The target is a phage N-6-adenine-methyltransferase from Gammaproteobacteria: MMTKDSYRTPRPVFDYYHQTYNFALDTAASEHNALLPYFITEQENTHEVDWFAAAGCNQGRYAWTNPPYSNIGPFVDTAIKWQAKGFGCVMLVMMDQSVGWYKRAIQHCQEVHLVIGGRLAFINPVTNEPANGNNKGSMFLVFHPYGRPCEPRYSHVERDALMLGVEGCIKSEEAA

The starting design is a 63-residue helical minibinder: MRELRRLLREAGLDPDEVLSDAGLADADYTEEVMARGKEELSEESFQRFRLQFRKIRWDARQR

The two are predicted to dock like this:
Amino acid sequence: MMTKDSYRTPRPVFDYYHQTYNFALDTAASEHNALLPYFITEQENTHEVDWFAAAGCNQGRYAWTNPPYSNIGPFVDTAIKWQAKGFGCVMLVMMDQSVGWYKRAIQHCQEVHLVIGGRLAFINPVTNEPANGNNKGSMFLVFHPYGRPCEPRYSHVERDALMLGVEGCIKSEEAA
Amino acid sequence: MRELRRLLREAGLDPDEVLSDAGLADADYTEEVMARGKEELSEESFQRFRLQFRKIRWDARQR
Repeated sequence: MMTKDSYRTPRPVFDYYHQTYNFALDTAASEHNALLPYFITEQENTHEVDWFAAAGCNQGRYAWTNPPYSNIGPFVDTAIKWQAKGFGCVMLVMMDQSVGWYKRAIQHCQEVHLVIGGRLAFINPVTNEPANGNNKGSMFLVFHPYGRPCEPRYSHVERDALMLGVEGCIKSEEAA
Repeated sequence: MRELRRLLREAGLDPDEVLSDAGLADADYTEEVMARGKEELSEESFQRFRLQFRKIRWDARQR
């Protein structure tokens, strides 16, 4: 577990997926680290906020979610709730297939993107070392608006492509 | 701009003061304004205020 508010996914990783999904809402952010104009803070509590109202939209869009890793389950459940109402989500989580939230997530998401070629690194700014106790890989869970329960499509995304942001997304699409 | 200022006034805020970059740079001040809006406005008015305030703060951070 990282120190509070100190560790974030690198901006290029967000840009990589933003290129495809044009996110309308960041469901777990603060003003200091928000990647979008519209976001929900811990104090506001994303599990009790209407995502359409928070994003200022009334049509299917996608949210970006990077939940606190000590409490992923409620964020998965909330993403499923809004998916059923037409609000999609791309969620960055640790790889842990043995936990209950993973089982619930794959019953409702349509895509799982497994990060390969290295780990997304979170560096403690005080110690200059990788975060203590977190050596799990990362994956993205993609909940399409109104998506039906089905076996998700599993694919891989290169860590280095993620770190190139928009450019990495474009190159990945060309190679496919 | 007239509509933006009207929405801010409905929240009990002076548009000239809120749009000042000195007043909007303070994170604690931002939280206080949001909390006040939530407390004082109807749910519908608060959601509109919240969207506008988020955009104003975002635009200020991009300058």

The site on the target is mostly loop, taking in Glu31, His32, the stretch from Leu35 to Phe39, and Gly56. Target helices add Gln43, Glu44 and Ala53 to Ala55. The binder faces this surface with its fourth and fifth helices. Both chains have a Glu31, so its owner is always named.

All structures here are computed, and every effect on binding is a prediction drawn from them, not a measurement. Each mutant is built from, and compared with, the reference, meaning the best design up to that point.

## Position 47

Binder Gln47, in the fifth helix, rests against target Ala53. Would Q47N strengthen the binder's grip?

Yes, predicted binding is far stronger, and this mutant becomes the reference. Asn47 still touches Ala53. Elsewhere, binder Ala27 meets target Glu31 and His32, and binder Arg54 gains a salt bridge to target Glu31. Hydrogen bonds from binder Thr30 to target Glu31 and from binder Arg50 to the target's Phe39 backbone disappear. The shorter amide may let the whole binder settle into a better position.

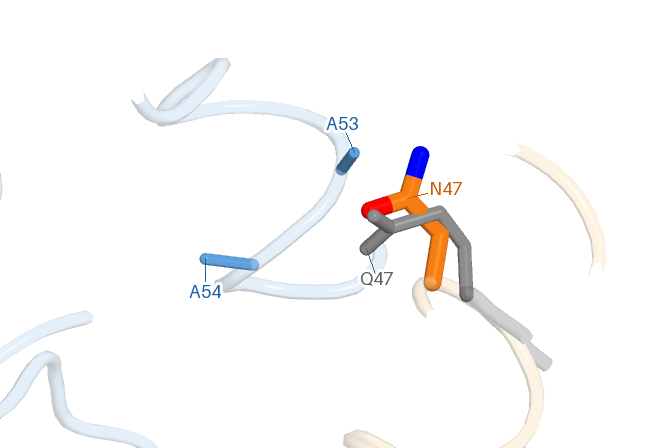
Q47N beside target Ala53 and Ala54, with the old side chain in gray, the new one in orange and target residues in blue. Here and below, any dashes link polar atoms that lie close in one sampled model; the text follows the consensus of the predictions, so the two can differ.

## Position 43

Binder Glu43, in the fifth helix, has no lasting contact with the target. Is the E43P mutant better, worse or tied?

Better, by prediction, and the change is kept. Pro43 makes no lasting contact either, so the interface does not explain the gain. Proline often suits the start of a helix and may steady this one.

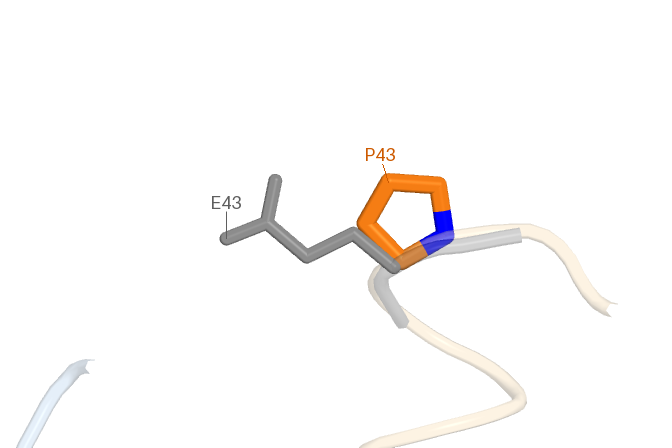
E43P, with no target residue near enough to be drawn.

## Position 27

Binder Ala27, in the fourth helix, lies against target Glu31 and His32. If the A27G mutant were built, would it beat the reference?

Probably not; it is predicted to fall far short. Gly27 loses both partners, binder Asp28 loses its hydrogen bond to target His32, and the two Glu31 residues part. New contacts from the fifth helix do not compensate. The alanine methyl probably fills a small space, while glycine may also loosen the helix.

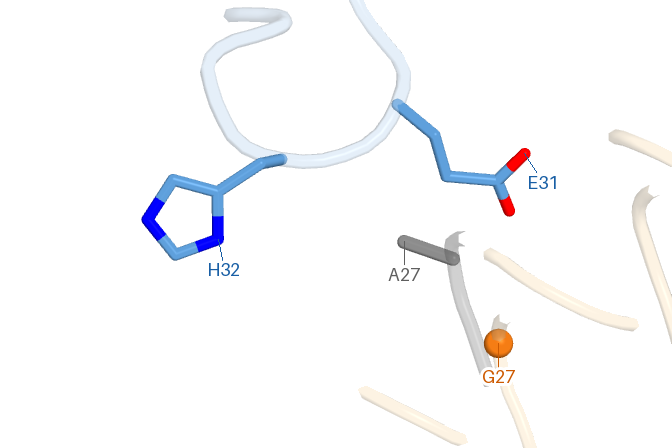
A27G beside target Glu31 and His32.

## Position 31

Binder Glu31, also in the fourth helix, lies against target Glu31. Does E31M bring a gain, a loss or no real change?

A large predicted loss. The mutant has no reliably modelled placement on the target, so its contacts cannot be read. Methionine is similar in length to glutamate, which suggests that the carboxylate itself matters.

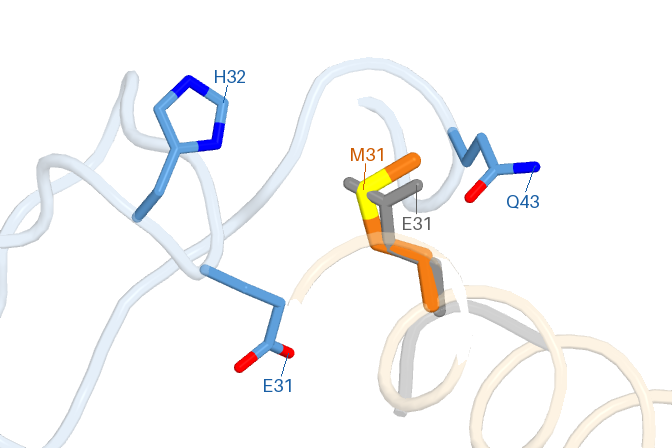
E31M near target Glu31, His32 and Gln43.

## Position 31 with arginine

The reference still sets binder Glu31 against target Glu31. Would E31R make it bind any differently?

Yes, far more weakly, according to the prediction. Again the binder finds no convincing position. A positive charge might seem a natural partner for the target's glutamate, but binder arginines already serve that residue, and another may crowd or repel them.

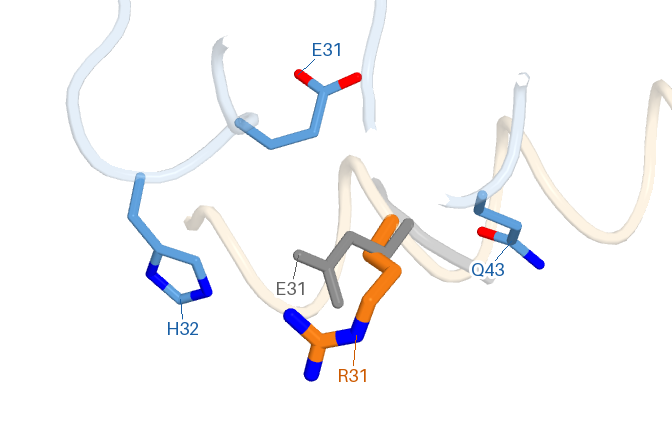
E31R laid onto the earlier design's pose, near target Glu31, His32 and Gln43.

## Positions 30 and 46

Binder Thr30, in the fourth helix, touches target Glu31, while binder Phe46, in the fifth, has no regular partner. Would T30A and F46Y together tighten the grip?

Yes, modelled binding improves, and both changes enter the reference. Ala30 keeps the contact with target Glu31, and Tyr46 lies against target Glu44 and hydrogen-bonds to it. Binder Asn47 gains a hydrogen bond to the target's Ala53 backbone, and binder Glu31 and Arg50 add contacts with target His32 and Glu44 respectively, though some contacts elsewhere lapse. The tyrosine hydroxyl is a plausible cause, but neither change is tested alone.

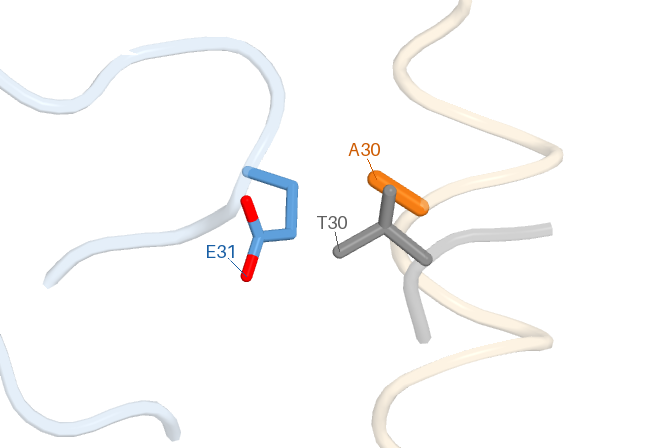
T30A beside target Glu31.

## Position 27 with tryptophan

Binder Ala27 still sits against target Glu31 and His32. Does A27W come out better, worse or tied?

Far worse, as computed. Trp27 touches only His32, and binder Asp28 and Glu31 both lose their hydrogen bonds to that histidine. The large ring probably pushes the helix away. Taken with glycine, this suggests a space that fits about one methyl group.

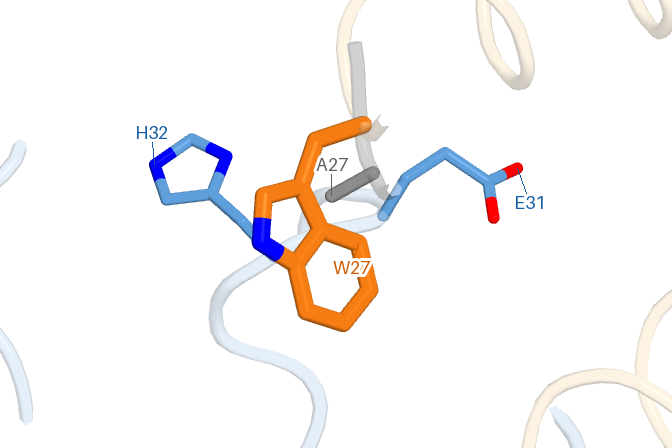
A27W beside target Glu31 and His32.

## Position 28

Binder Asp28, in the fourth helix, hydrogen-bonds to target His32. Would a D28T mutant outdo the reference?

Probably not; the two are predicted to be about even, so Asp28 stays. Thr28 only grazes His32, and a few other contacts fade, including the hydrogen bond from binder Asn47 to target Ala53. The aspartate's bond seems dispensable, perhaps because binder Glu31 also hydrogen-bonds to His32.

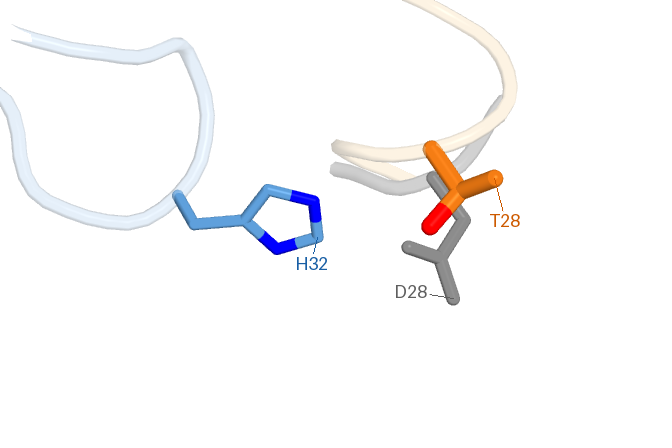
D28T beside target His32.

## Position 54

Binder Arg54, in the fifth helix, forms salt bridges with target Glu31 and Glu44, lies against target Phe39 and hydrogen-bonds to its backbone. Say we make R54F: gain, loss or no real change?

A heavy loss is predicted, with no dependable model of the bound complex. Phenylalanine offers a flat surface but no charge or side-chain hydrogen bond donor, so it presumably leaves both glutamates without a key partner.

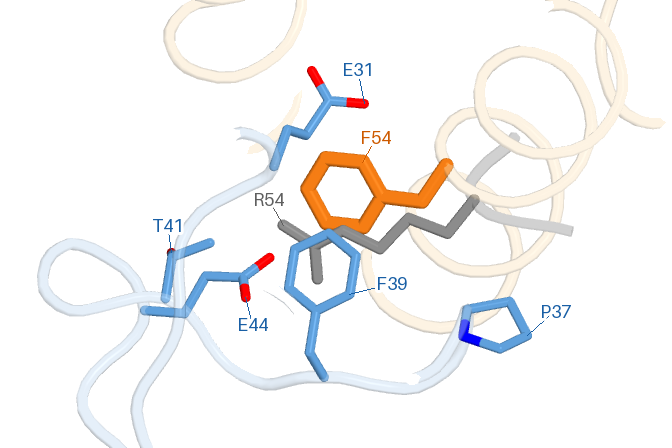
R54F among target Glu31, Pro37, Phe39, Thr41 and Glu44.

## Position 38

Binder Lys38, in the fourth helix, just brushes target Gln43 and Glu44. Would K38A alter binding?

No, predicted binding is essentially the same, and the reference keeps Lys38. Ala38 has no persistent contact with the target. A flexible lysine at the rim probably contributes little, even with an acidic residue nearby.

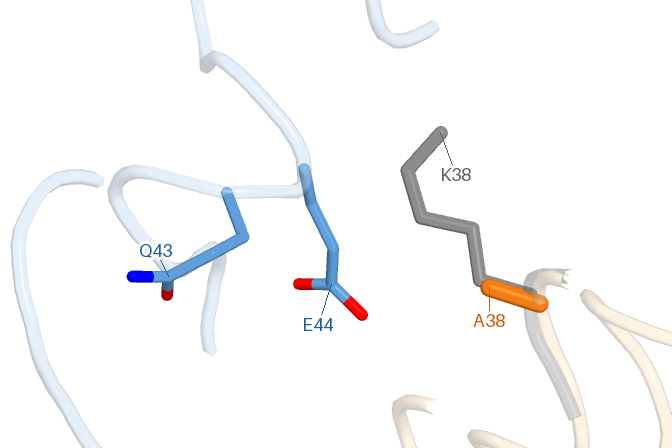
K38A near target Gln43 and Glu44.

## Position 54 with tyrosine

Binder Arg54 still links target Glu31, Glu44 and Phe39. Would R54Y give a firmer hold?

No, the modelled hold is much weaker. Tyr54 lies against target Tyr38 and Phe39 and hydrogen-bonds to Glu44, but the arginine's salt bridges and backbone bond are gone. Binder Arg57 also loses its hydrogen bond to the backbone of target Glu31. Binder Lys38 and Arg50 find new backbone partners, yet a neutral hydroxyl apparently cannot replace a positive charge between two acids.

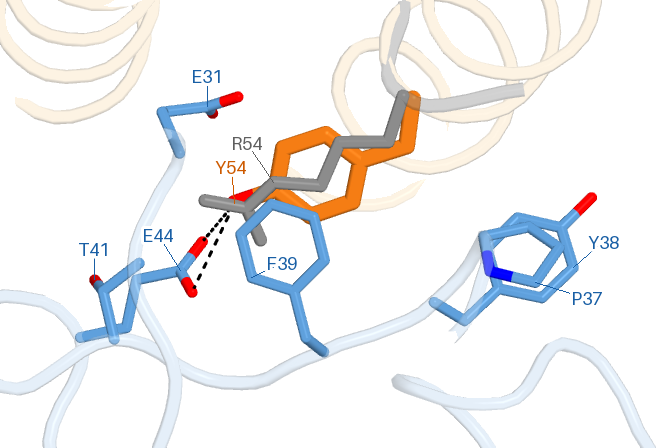
R54Y among target Glu31, Pro37, Tyr38, Phe39, Thr41 and Glu44.

## Positions 40 and 51

Binder Glu40, in the fourth helix, makes no sustained contact, while binder Leu51, in the fifth, nestles against target Tyr38 and Gly56. Is the mutant with E40K and L51R better, worse or tied?

A predicted tie, and neither change is kept. Lys40 finds no steady partner. Arg51 retains the leucine's contacts, reaches target Ala54 and hydrogen-bonds to the Ala53 backbone, while binder Asn47 loses its bond to that backbone. Arginine's long stem may stand in for leucine, with one hydrogen bond traded for another, though the two changes could also mask each other.

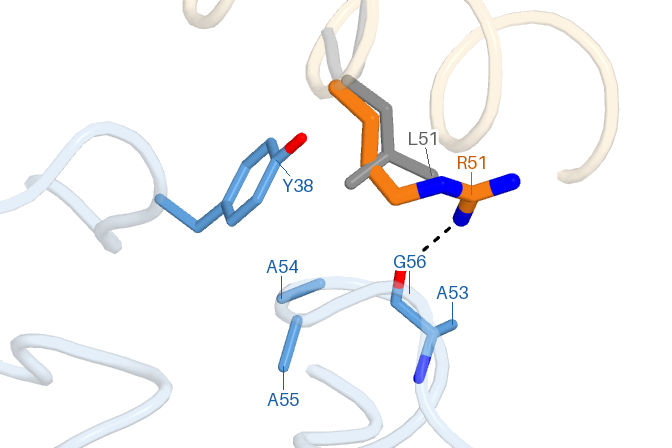
L51R beside target Tyr38, Ala53, Ala54, Ala55 and Gly56.

## Positions 47 and 51

Binder Asn47 touches target Ala53 and hydrogen-bonds to its backbone, and binder Leu51 meets target Tyr38 and Gly56. Would a mutant carrying N47Q and L51I beat the reference?

Probably not; it trails far behind in the prediction. Gln47 has no stable contact, and Ile51 keeps Tyr38 but exchanges Gly56 for Ala54. Undoing the helpful Q47N is a likely cause, although isoleucine's branched shape may share the blame.

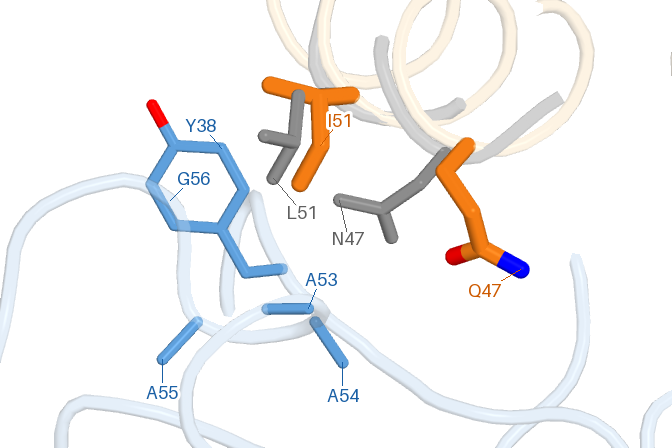
L51I and N47Q beside target Tyr38, Ala53, Ala54, Ala55 and Gly56.

## Position 54 with proline

Binder Arg54 reaches from the middle of its helix to target Glu31, Glu44 and Phe39. Does R54P mean a gain, a loss or no real change?

A large computed loss, and no trustworthy bound arrangement emerges. Proline removes the charge and the reach, and in mid-helix it probably distorts the backbone as well.

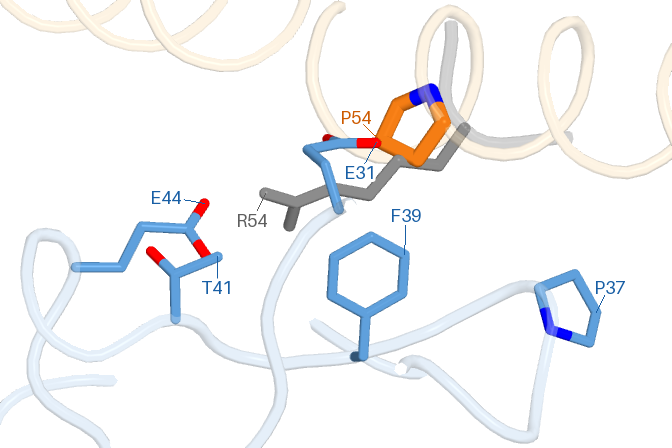
R54P among target Glu31, Pro37, Phe39, Thr41 and Glu44.

## Position 50

Binder Arg50, in the fifth helix, forms a salt bridge with target Glu44 and lies against both that residue and target Ala54. Would R50N bind any differently from the reference?

Yes, it is expected to bind far more weakly. Asn50 hardly reaches Glu44, and binder Tyr46 no longer lies against it. Binder Glu31 and Arg57 lose contacts too. A short, neutral amide seems unable to span the gap or balance the acid.

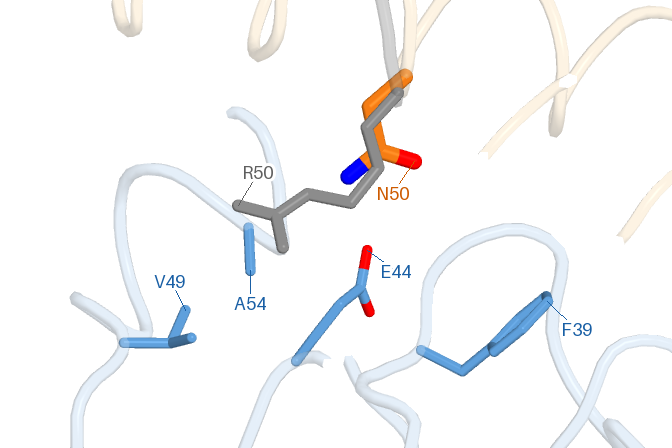
R50N near target Phe39, Glu44, Val49 and Ala54.

## Position 54 with valine

Binder Arg54 retains its salt bridges to target Glu31 and Glu44 and its contact with Phe39. Would R54V strengthen the grip?

No, predicted binding falls sharply, and the model cannot place the binder with confidence. Valine is short and nonpolar. Like every other replacement tried here, it lacks the long, positively charged side chain that this spot appears to need.

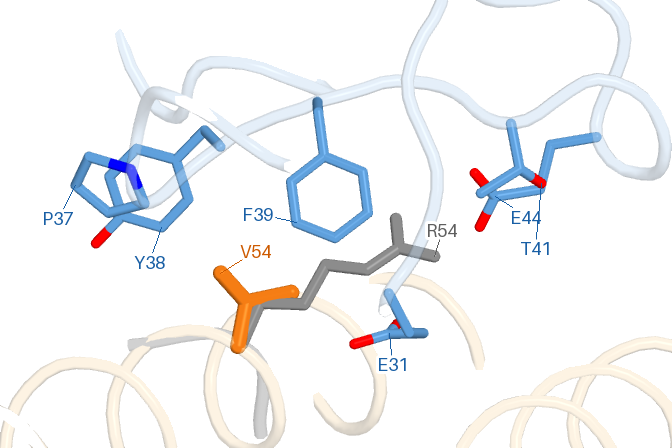
R54V laid onto the earlier design's pose, among target Glu31, Pro37, Tyr38, Phe39, Thr41 and Glu44.

## The resulting design

The best design carries T30A, E43P, F46Y and Q47N, and is predicted to bind far better than the start, with a confidently modelled interface: MRELRRLLREAGLDPDEVLSDAGLADADYAEEVMARGKEELSPESYNRFRLQFRKIRWDARQR

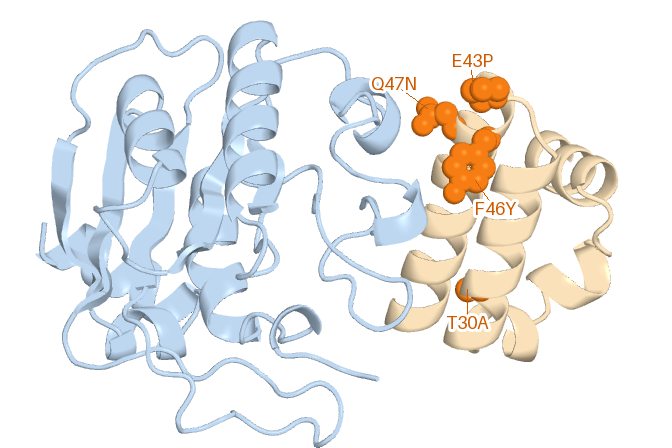
The whole final complex, with the target in pale blue, the binder in pale orange and the side chains that differ from the start as orange spheres.

## What this target wants

The predictions favor long, positive side chains facing the target's Glu31 and Glu44. Binder Arg54 bridges both, and Arg50 supports it at Glu44. Binder Arg57 also pairs with target Glu31, while Trp58 covers target Leu35, Leu36 and Pro37, though neither is tested by a change.

Around this center, the models favor a close fit: a small alanine at binder position 27, glutamate at 31 beside target His32, and the short amide of Asn47 against target Ala53. Ala30 and Tyr46 help as a pair, and Pro43 helps without steady contact. Leu51 covers target Tyr38 and Gly56, where arginine also appears tolerated. Binder positions 28, 38 and probably 40 look more forgiving.

The predictions argue against aromatic, short or helix-breaking replacements for binder Arg54, asparagine at 50, glycine or tryptophan at 27, methionine or arginine at 31, and glutamine at 47.